Interviewer: A lysine on one helix of the target meets both chains of this antibody Fv. The target is the head-tail connector protein of Carnobacterium maltaromaticum: MGEKDLERIKNYVKVDHDFDDDLLQEQYELAEQEIIDSVDRKADINEMREIKQFNYAALILTKHFYDNRGVVSSQNMLKISHSYATLVQKIRGLWYVDH

The starting design is: VH: EVQLVQSGAEVKKPGSSVKVSCKASGYTFTKYSINWVRQAPGQGLEWMGEIIPGIGLTFYAQKFQGRVTITADKSTSTAYMELSSLRSEDTAVYYCARGSPRERGTGNLVYWGQGTTVTVSS VL: DIQMTQSPSSLSASVGDRVTITCRISENIFDFLAWYQQKPGKAPKLLIYAADKLADGVPSRFSGSGSGTDFTLTISSLQPEDFATYYCQHYATAPYTFGQGTKLEIK

How should I read your answers?

Designer: Every structure, and every verdict on whether binding rises, falls or holds, is computed rather than measured. Numbering runs sequentially along each chain. Binder residues carry VH or VL, and the rest, like that lysine, Lys90, are the target's.

Interviewer: VH Phe59, in CDR-H2, rests against Thr86, Gln89 and Lys90. What does F59Q do to binding?

Designer: Predicted binding decreases, so the start remains the working design. Glutamine only grazes Thr86 and Lys90. New contacts from VH Ile52 to Leu94 and VL Thr93 to Leu87 apparently do not compensate in this setting.

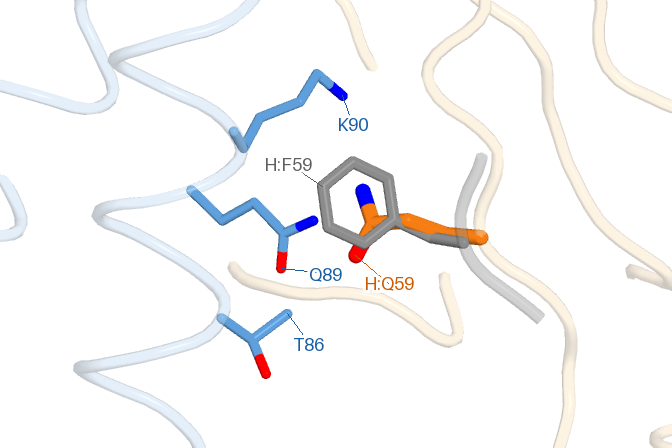
VH F59Q, with the old side chain gray, the new one orange, and target Thr86, Gln89 and Lys90 blue. Dashes in these pictures mark polar contacts in a single prediction; the text goes by what most predictions agree on, which may be fewer bonds.

Interviewer: VL Thr93, in CDR-L3, touches Ser83 and hydrogen-bonds to its backbone. How would T93I fare?

Designer: Likely better, and it joins the working design. Isoleucine gives up the hydrogen bond but nestles against Tyr56, Ser83, Thr86 and Leu87. Covering this partly hydrophobic patch is probably worth more than the polar contact.

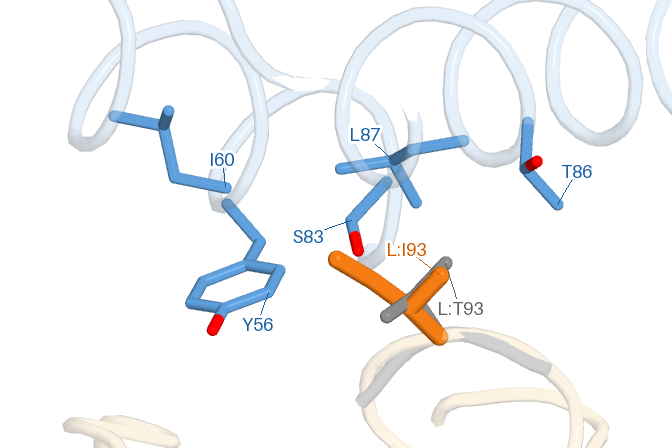
VL T93I among target Tyr56, Ile60, Ser83, Thr86 and Leu87.

Interviewer: VH Glu50, in CDR-H2, forms a salt bridge with Lys90. True or false: E50G binds less tightly.

Designer: True, and the predicted loss is large, so glutamate stays. The variant has no reliable bound pose. Glycine cannot pair with the lysine's charge, which plausibly removes an anchor.

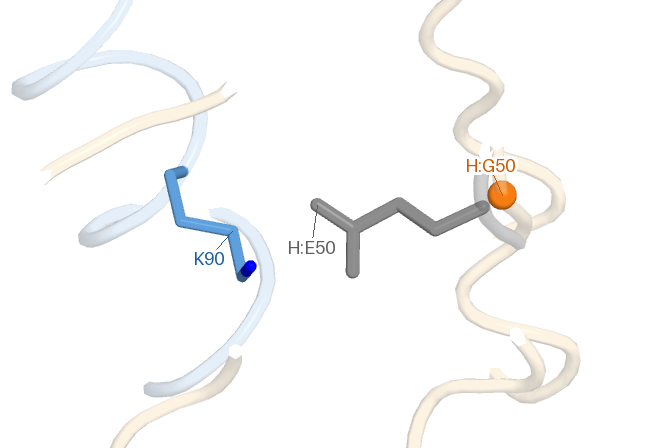
VH E50G, laid onto the earlier design's pose, with target Lys90.

Interviewer: VH Phe59 still lies on Thr86, Gln89 and Lys90. Can I order F59L without worrying about binding?

Designer: No, binding likely drops, so it is set aside. Leucine merely brushes those residues. VH Leu57 gains contact with Lys90 and VL Phe32 with Gln53, but VL Asn28 loses its hydrogen bond to the Tyr12 backbone. Hydrophobicity alone seems insufficient to replace the ring here.

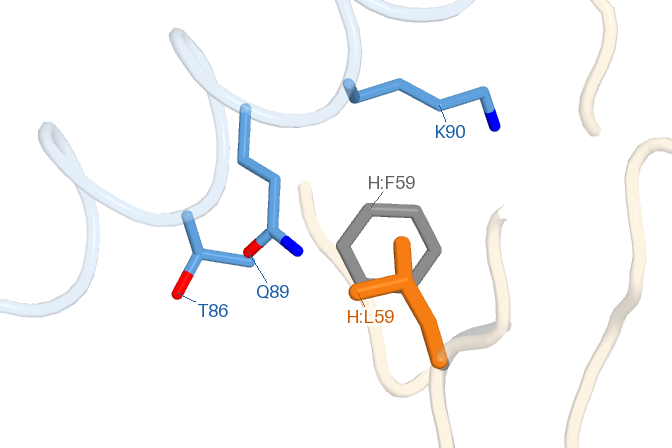
VH F59L beside target Thr86, Gln89 and Lys90.

Interviewer: VH Thr106, in CDR-H3, hydrogen-bonds to Gln53 and touches Leu94. Does T106D weaken binding?

Designer: No, it is predicted to strengthen it, and it is carried forward. Aspartate loses that hydrogen bond, keeps Leu94 and settles against Lys90 in a salt bridge. Small packing shifts occur elsewhere, but giving the lysine another acidic partner is the likeliest cause.

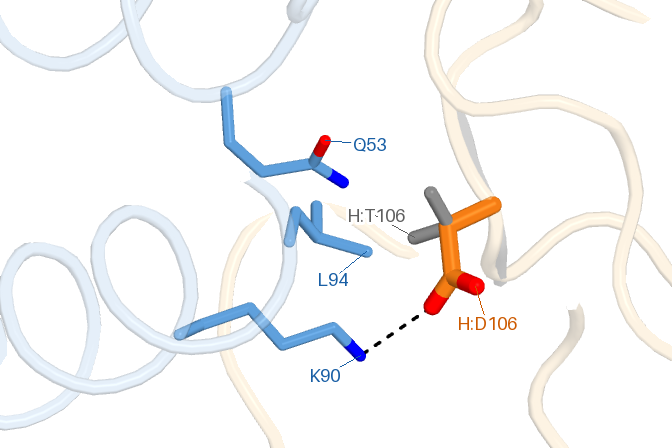
VH T106D with target Gln53, Lys90 and Leu94.

Interviewer: VL Phe30, in CDR-L1, covers Arg8, Tyr12, Tyr56 and Leu59. What is the impact of F30G?

Designer: Computed binding is about the same, and the working design stands. Glycine only skims Tyr56, while a backbone hydrogen bond to Gln53 passes from VH Gly105 to VH Asp106. Despite its reach, the ring seems to bring little net benefit.

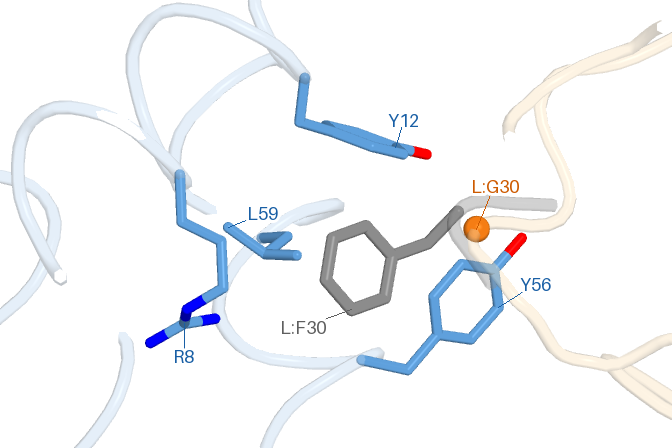
VL F30G with target Arg8, Tyr12, Tyr56 and Leu59.

Interviewer: In the same loop, VL Phe32 contacts Lys52, Gln53 and Tyr56. Were the binder to carry F32I, how would it compare?

Designer: Likely on par, so it is not adopted. Isoleucine retains only Tyr56. Backbone hydrogen bonds appear from VL Asn28 to Tyr12 and VL Tyr91 to Gln53, perhaps offsetting the lost packing.

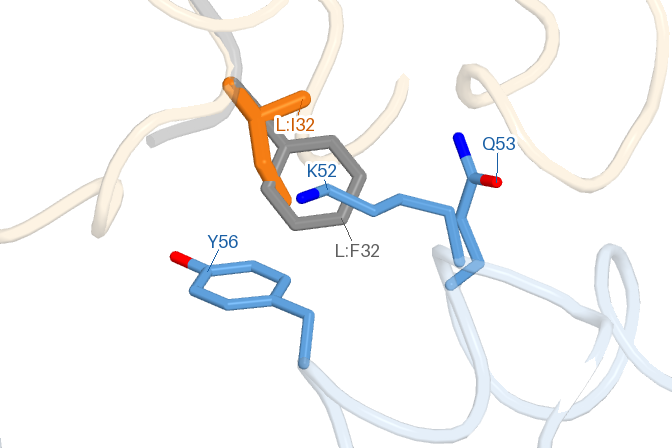
VL F32I beside target Lys52, Gln53 and Tyr56.

Interviewer: VL Tyr91, in CDR-L3, makes only glancing contact with Gln53. True or false: Y91F binds less tightly.

Designer: True, far less tightly by prediction, so tyrosine stays. Phenylalanine grazes Gln53 just as lightly, so the contacts do not explain the loss. The missing hydroxyl might support the binder's own loops, but that is conjecture.

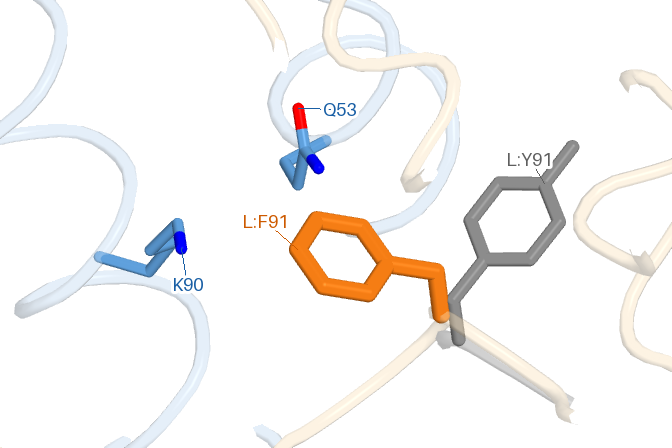
VL Y91F with target Gln53 and Lys90.

Interviewer: Back to VL Phe32, against Lys52, Gln53 and Tyr56. Is F32N safe to order?

Designer: Yes, binding is expected to hold steady, though the working design keeps phenylalanine. Asparagine hardly reaches Lys52 and Tyr56, and VH Gly105 loses its backbone bond to Gln53. With isoleucine also tolerated, this ring looks dispensable.

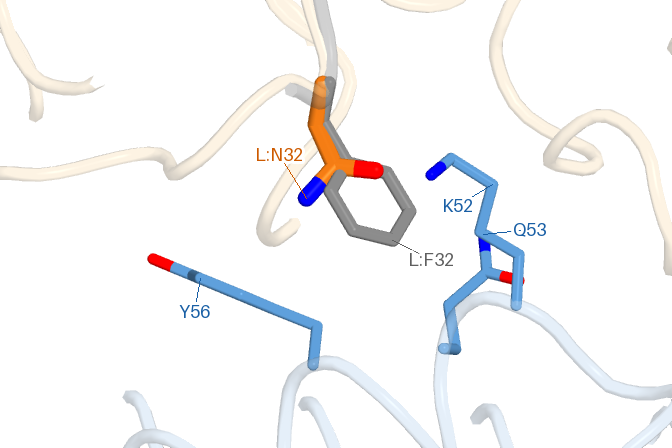
VL F32N beside target Lys52, Gln53 and Tyr56.

Interviewer: VL Phe30 still spans Arg8, Tyr12, Tyr56 and Leu59. Does F30I weaken binding?

Designer: No, modelled binding strengthens, and the mutation is kept. Isoleucine sits against just Tyr12 and Tyr56, and the Gln53 backbone bond moves from VH Gly105 to VH Asp106. Glycine produces that shift too, without a gain, so the contacts offer no clear explanation.

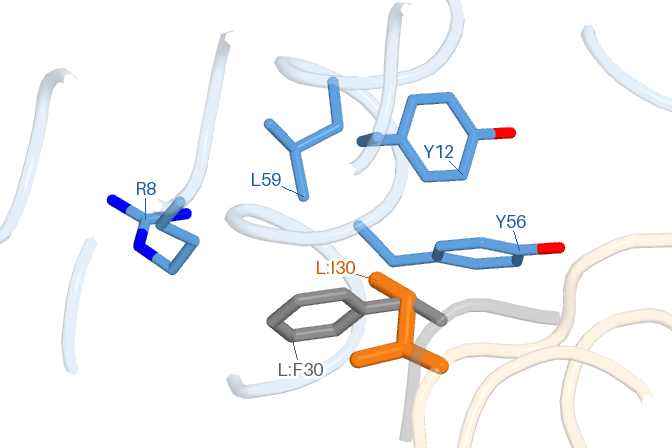
VL F30I with target Arg8, Tyr12, Tyr56 and Leu59.

Interviewer: VH Ile55, in CDR-H2, leans on Gly93 and Tyr96 of the target. What effect does I55V have?

Designer: Predicted binding is essentially unaffected, so isoleucine remains. Valine keeps both contacts and adds Val97. Either branched hydrophobic side chain seems to suit this stretch of helix.

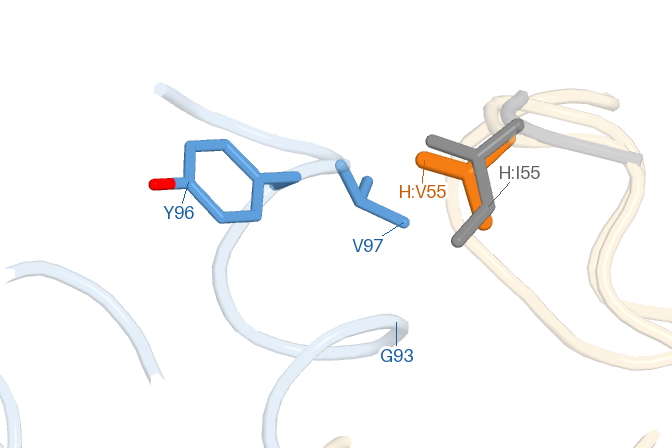
VH I55V against target Gly93, Tyr96 and Val97.

Interviewer: VH Arg102, in CDR-H3, forms salt bridges with the target's Glu50 and Asp98, touches Ile51 and bonds backbone to backbone with Lys52. How would R102Y fare?

Designer: Likely worse, so it is dropped. Tyrosine finds no lasting contact, and VH Asp106 loses Lys90 and Gln53. New salt bridges, VH Glu103 to Lys52 and VH Arg104 to Asp98, suggest a rearranged loop that does not recover what arginine provides.

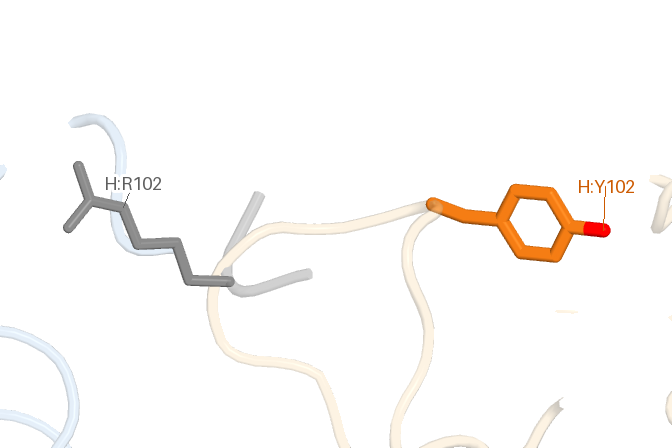
VH R102Y, with the old binder laid onto the new pose and no target residue close enough to draw.

Interviewer: Take VH Phe59 again, on Thr86, Gln89 and Lys90. True or false: F59E binds less tightly.

Designer: False; computed binding is roughly equal, and the working design is unchanged. Glutamate just brushes Thr86, and VH Ile52 slips off Lys90. The contacts do not explain why it is tolerated when glutamine and leucine are not, though those trials precede VH T106D and VL F30I.

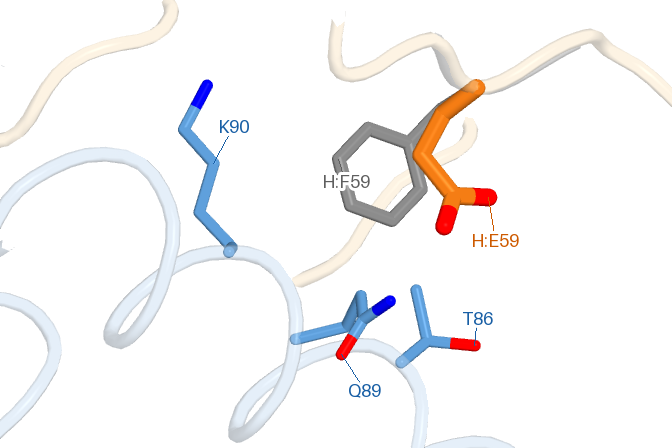
VH F59E beside target Thr86, Gln89 and Lys90.

Interviewer: Could I order VH F59S, replacing that same ring, without losing binding?

Designer: Yes, predicted binding holds, though the mutation is not taken up. Serine has no persistent target contact, and VH Ile52 again leaves Lys90. The ring's packing appears optional in this working design.

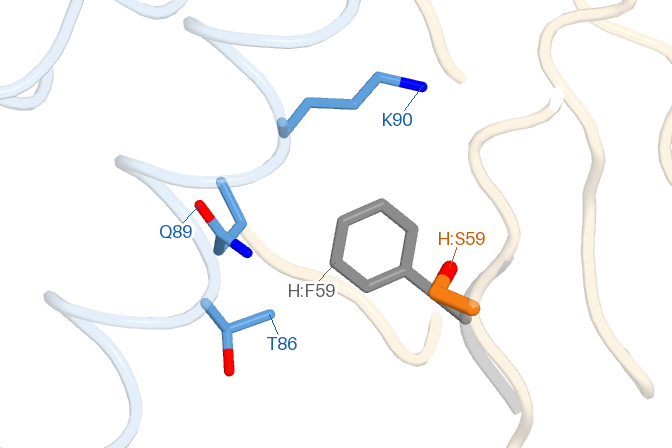
VH F59S beside target Thr86, Gln89 and Lys90.

Interviewer: VH Arg104, in CDR-H3, scarcely reaches Lys52. Does R104W weaken binding?

Designer: No, modelled binding looks unaffected, and arginine stays. Tryptophan is equally marginal against Lys52, while VH Ile52 loses its Lys90 contact. The position probably lies too far out for a large ring to help.

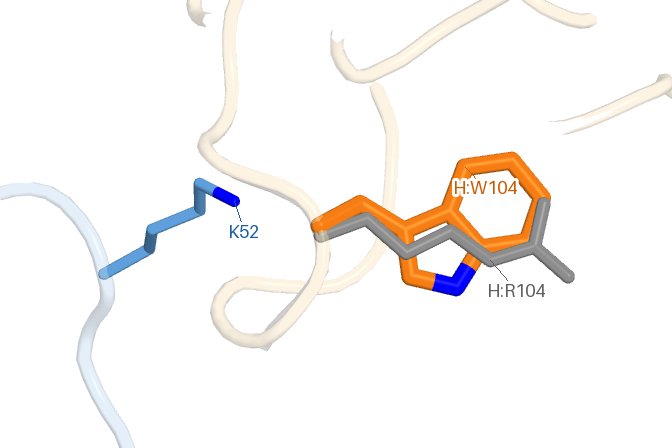
VH R104W near target Lys52.

Interviewer: VL Ile93 sits among Tyr56, Ser83, Thr86 and Leu87. What is the impact of I93E?

Designer: Predicted binding decreases, so isoleucine is retained. Glutamate hydrogen-bonds to Ser83 but forfeits the packing, and VH Ile52 parts from Lys90. As with threonine, a polar link seems a poor substitute for hydrophobic cover.

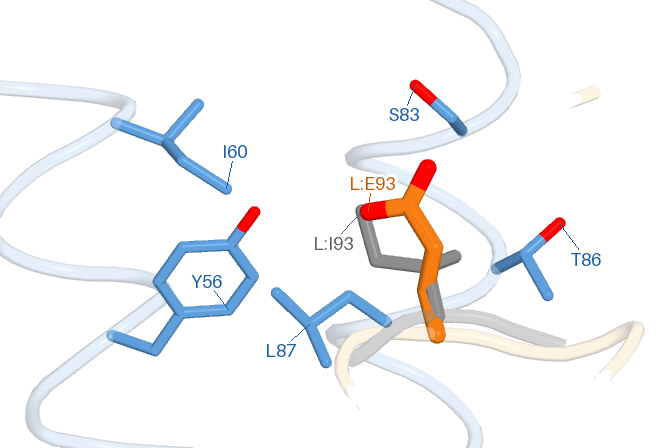
VL I93E among target Tyr56, Ile60, Ser83, Thr86 and Leu87.

Interviewer: VH Arg102 still engages target Glu50, Ile51, Lys52 and Asp98. How would R102I compare with the working design?

Designer: Likely worse, so arginine remains. Isoleucine makes no stable contact, and VH Asp106 loses its Gln53 bond and its packing against Lys90 and Leu94. Both replacements suggest that arginine pairs with the acidic patch and also helps position CDR-H3.

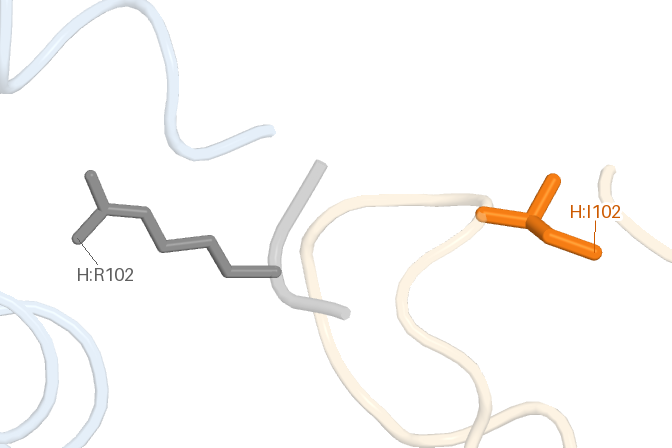
VH R102I, with the old binder laid onto the new pose and no target residue near enough to draw.

Interviewer: VL Ile30 touches Tyr12 and Tyr56. True or false: I30S binds less tightly.

Designer: False; predicted binding is about equal, and isoleucine stays. Serine keeps only Tyr56, so contact with Tyr12 from here seems unnecessary, and hydrophobicity is unlikely to explain isoleucine's earlier gain by itself.

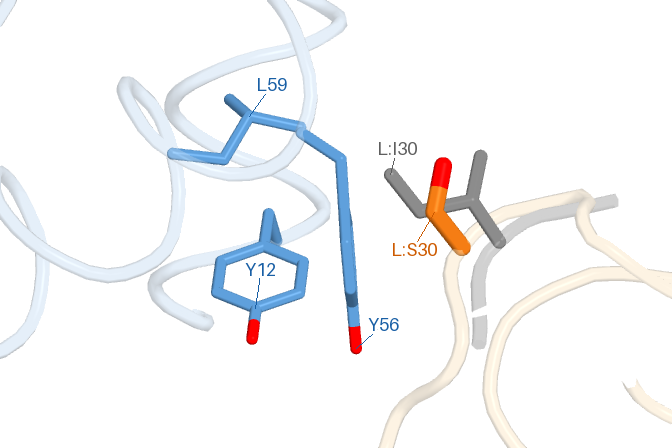
VL I30S with target Tyr12, Tyr56 and Leu59.

Interviewer: Which design comes out best overall?

Designer: The one carrying VH T106D + VL F30I + VL T93I. It is predicted to bind far better than the start, with a confidently modelled interface: VH: EVQLVQSGAEVKKPGSSVKVSCKASGYTFTKYSINWVRQAPGQGLEWMGEIIPGIGLTFYAQKFQGRVTITADKSTSTAYMELSSLRSEDTAVYYCARGSPRERGDGNLVYWGQGTTVTVSS VL: DIQMTQSPSSLSASVGDRVTITCRISENIIDFLAWYQQKPGKAPKLLIYAADKLADGVPSRFSGSGSGTDFTLTISSLQPEDFATYYCQHYAIAPYTFGQGTKLEIK

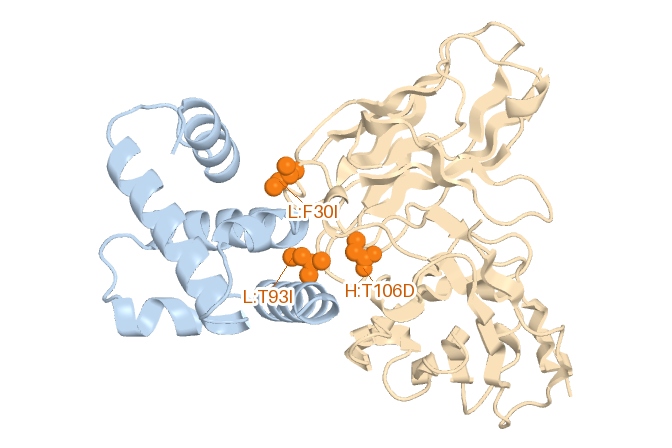
The whole final complex, target pale blue and binder pale orange, with side chains that differ from the start as orange spheres.

Interviewer: So what does this target want from a binder?

Designer: The predictions favor acidic side chains at VH 50 and 106 around Lys90, which also hydrogen-bonds to VL Tyr96. They favor arginine at VH 102 for the target's Glu50 and Asp98, and hydrophobic isoleucine at VL 93 against Tyr56 and Leu87. At VL 30, isoleucine beats phenylalanine, though serine does about as well.

VL 32, VH 55 and VH 104 tolerate the mutations tried, while VH 59 may depend on both the replacement and the surrounding design. The predictions argue against removing the charged side chains at VH 50 or 102, making VL 93 polar, or taking the hydroxyl from VL Tyr91, however little that residue appears to touch the target.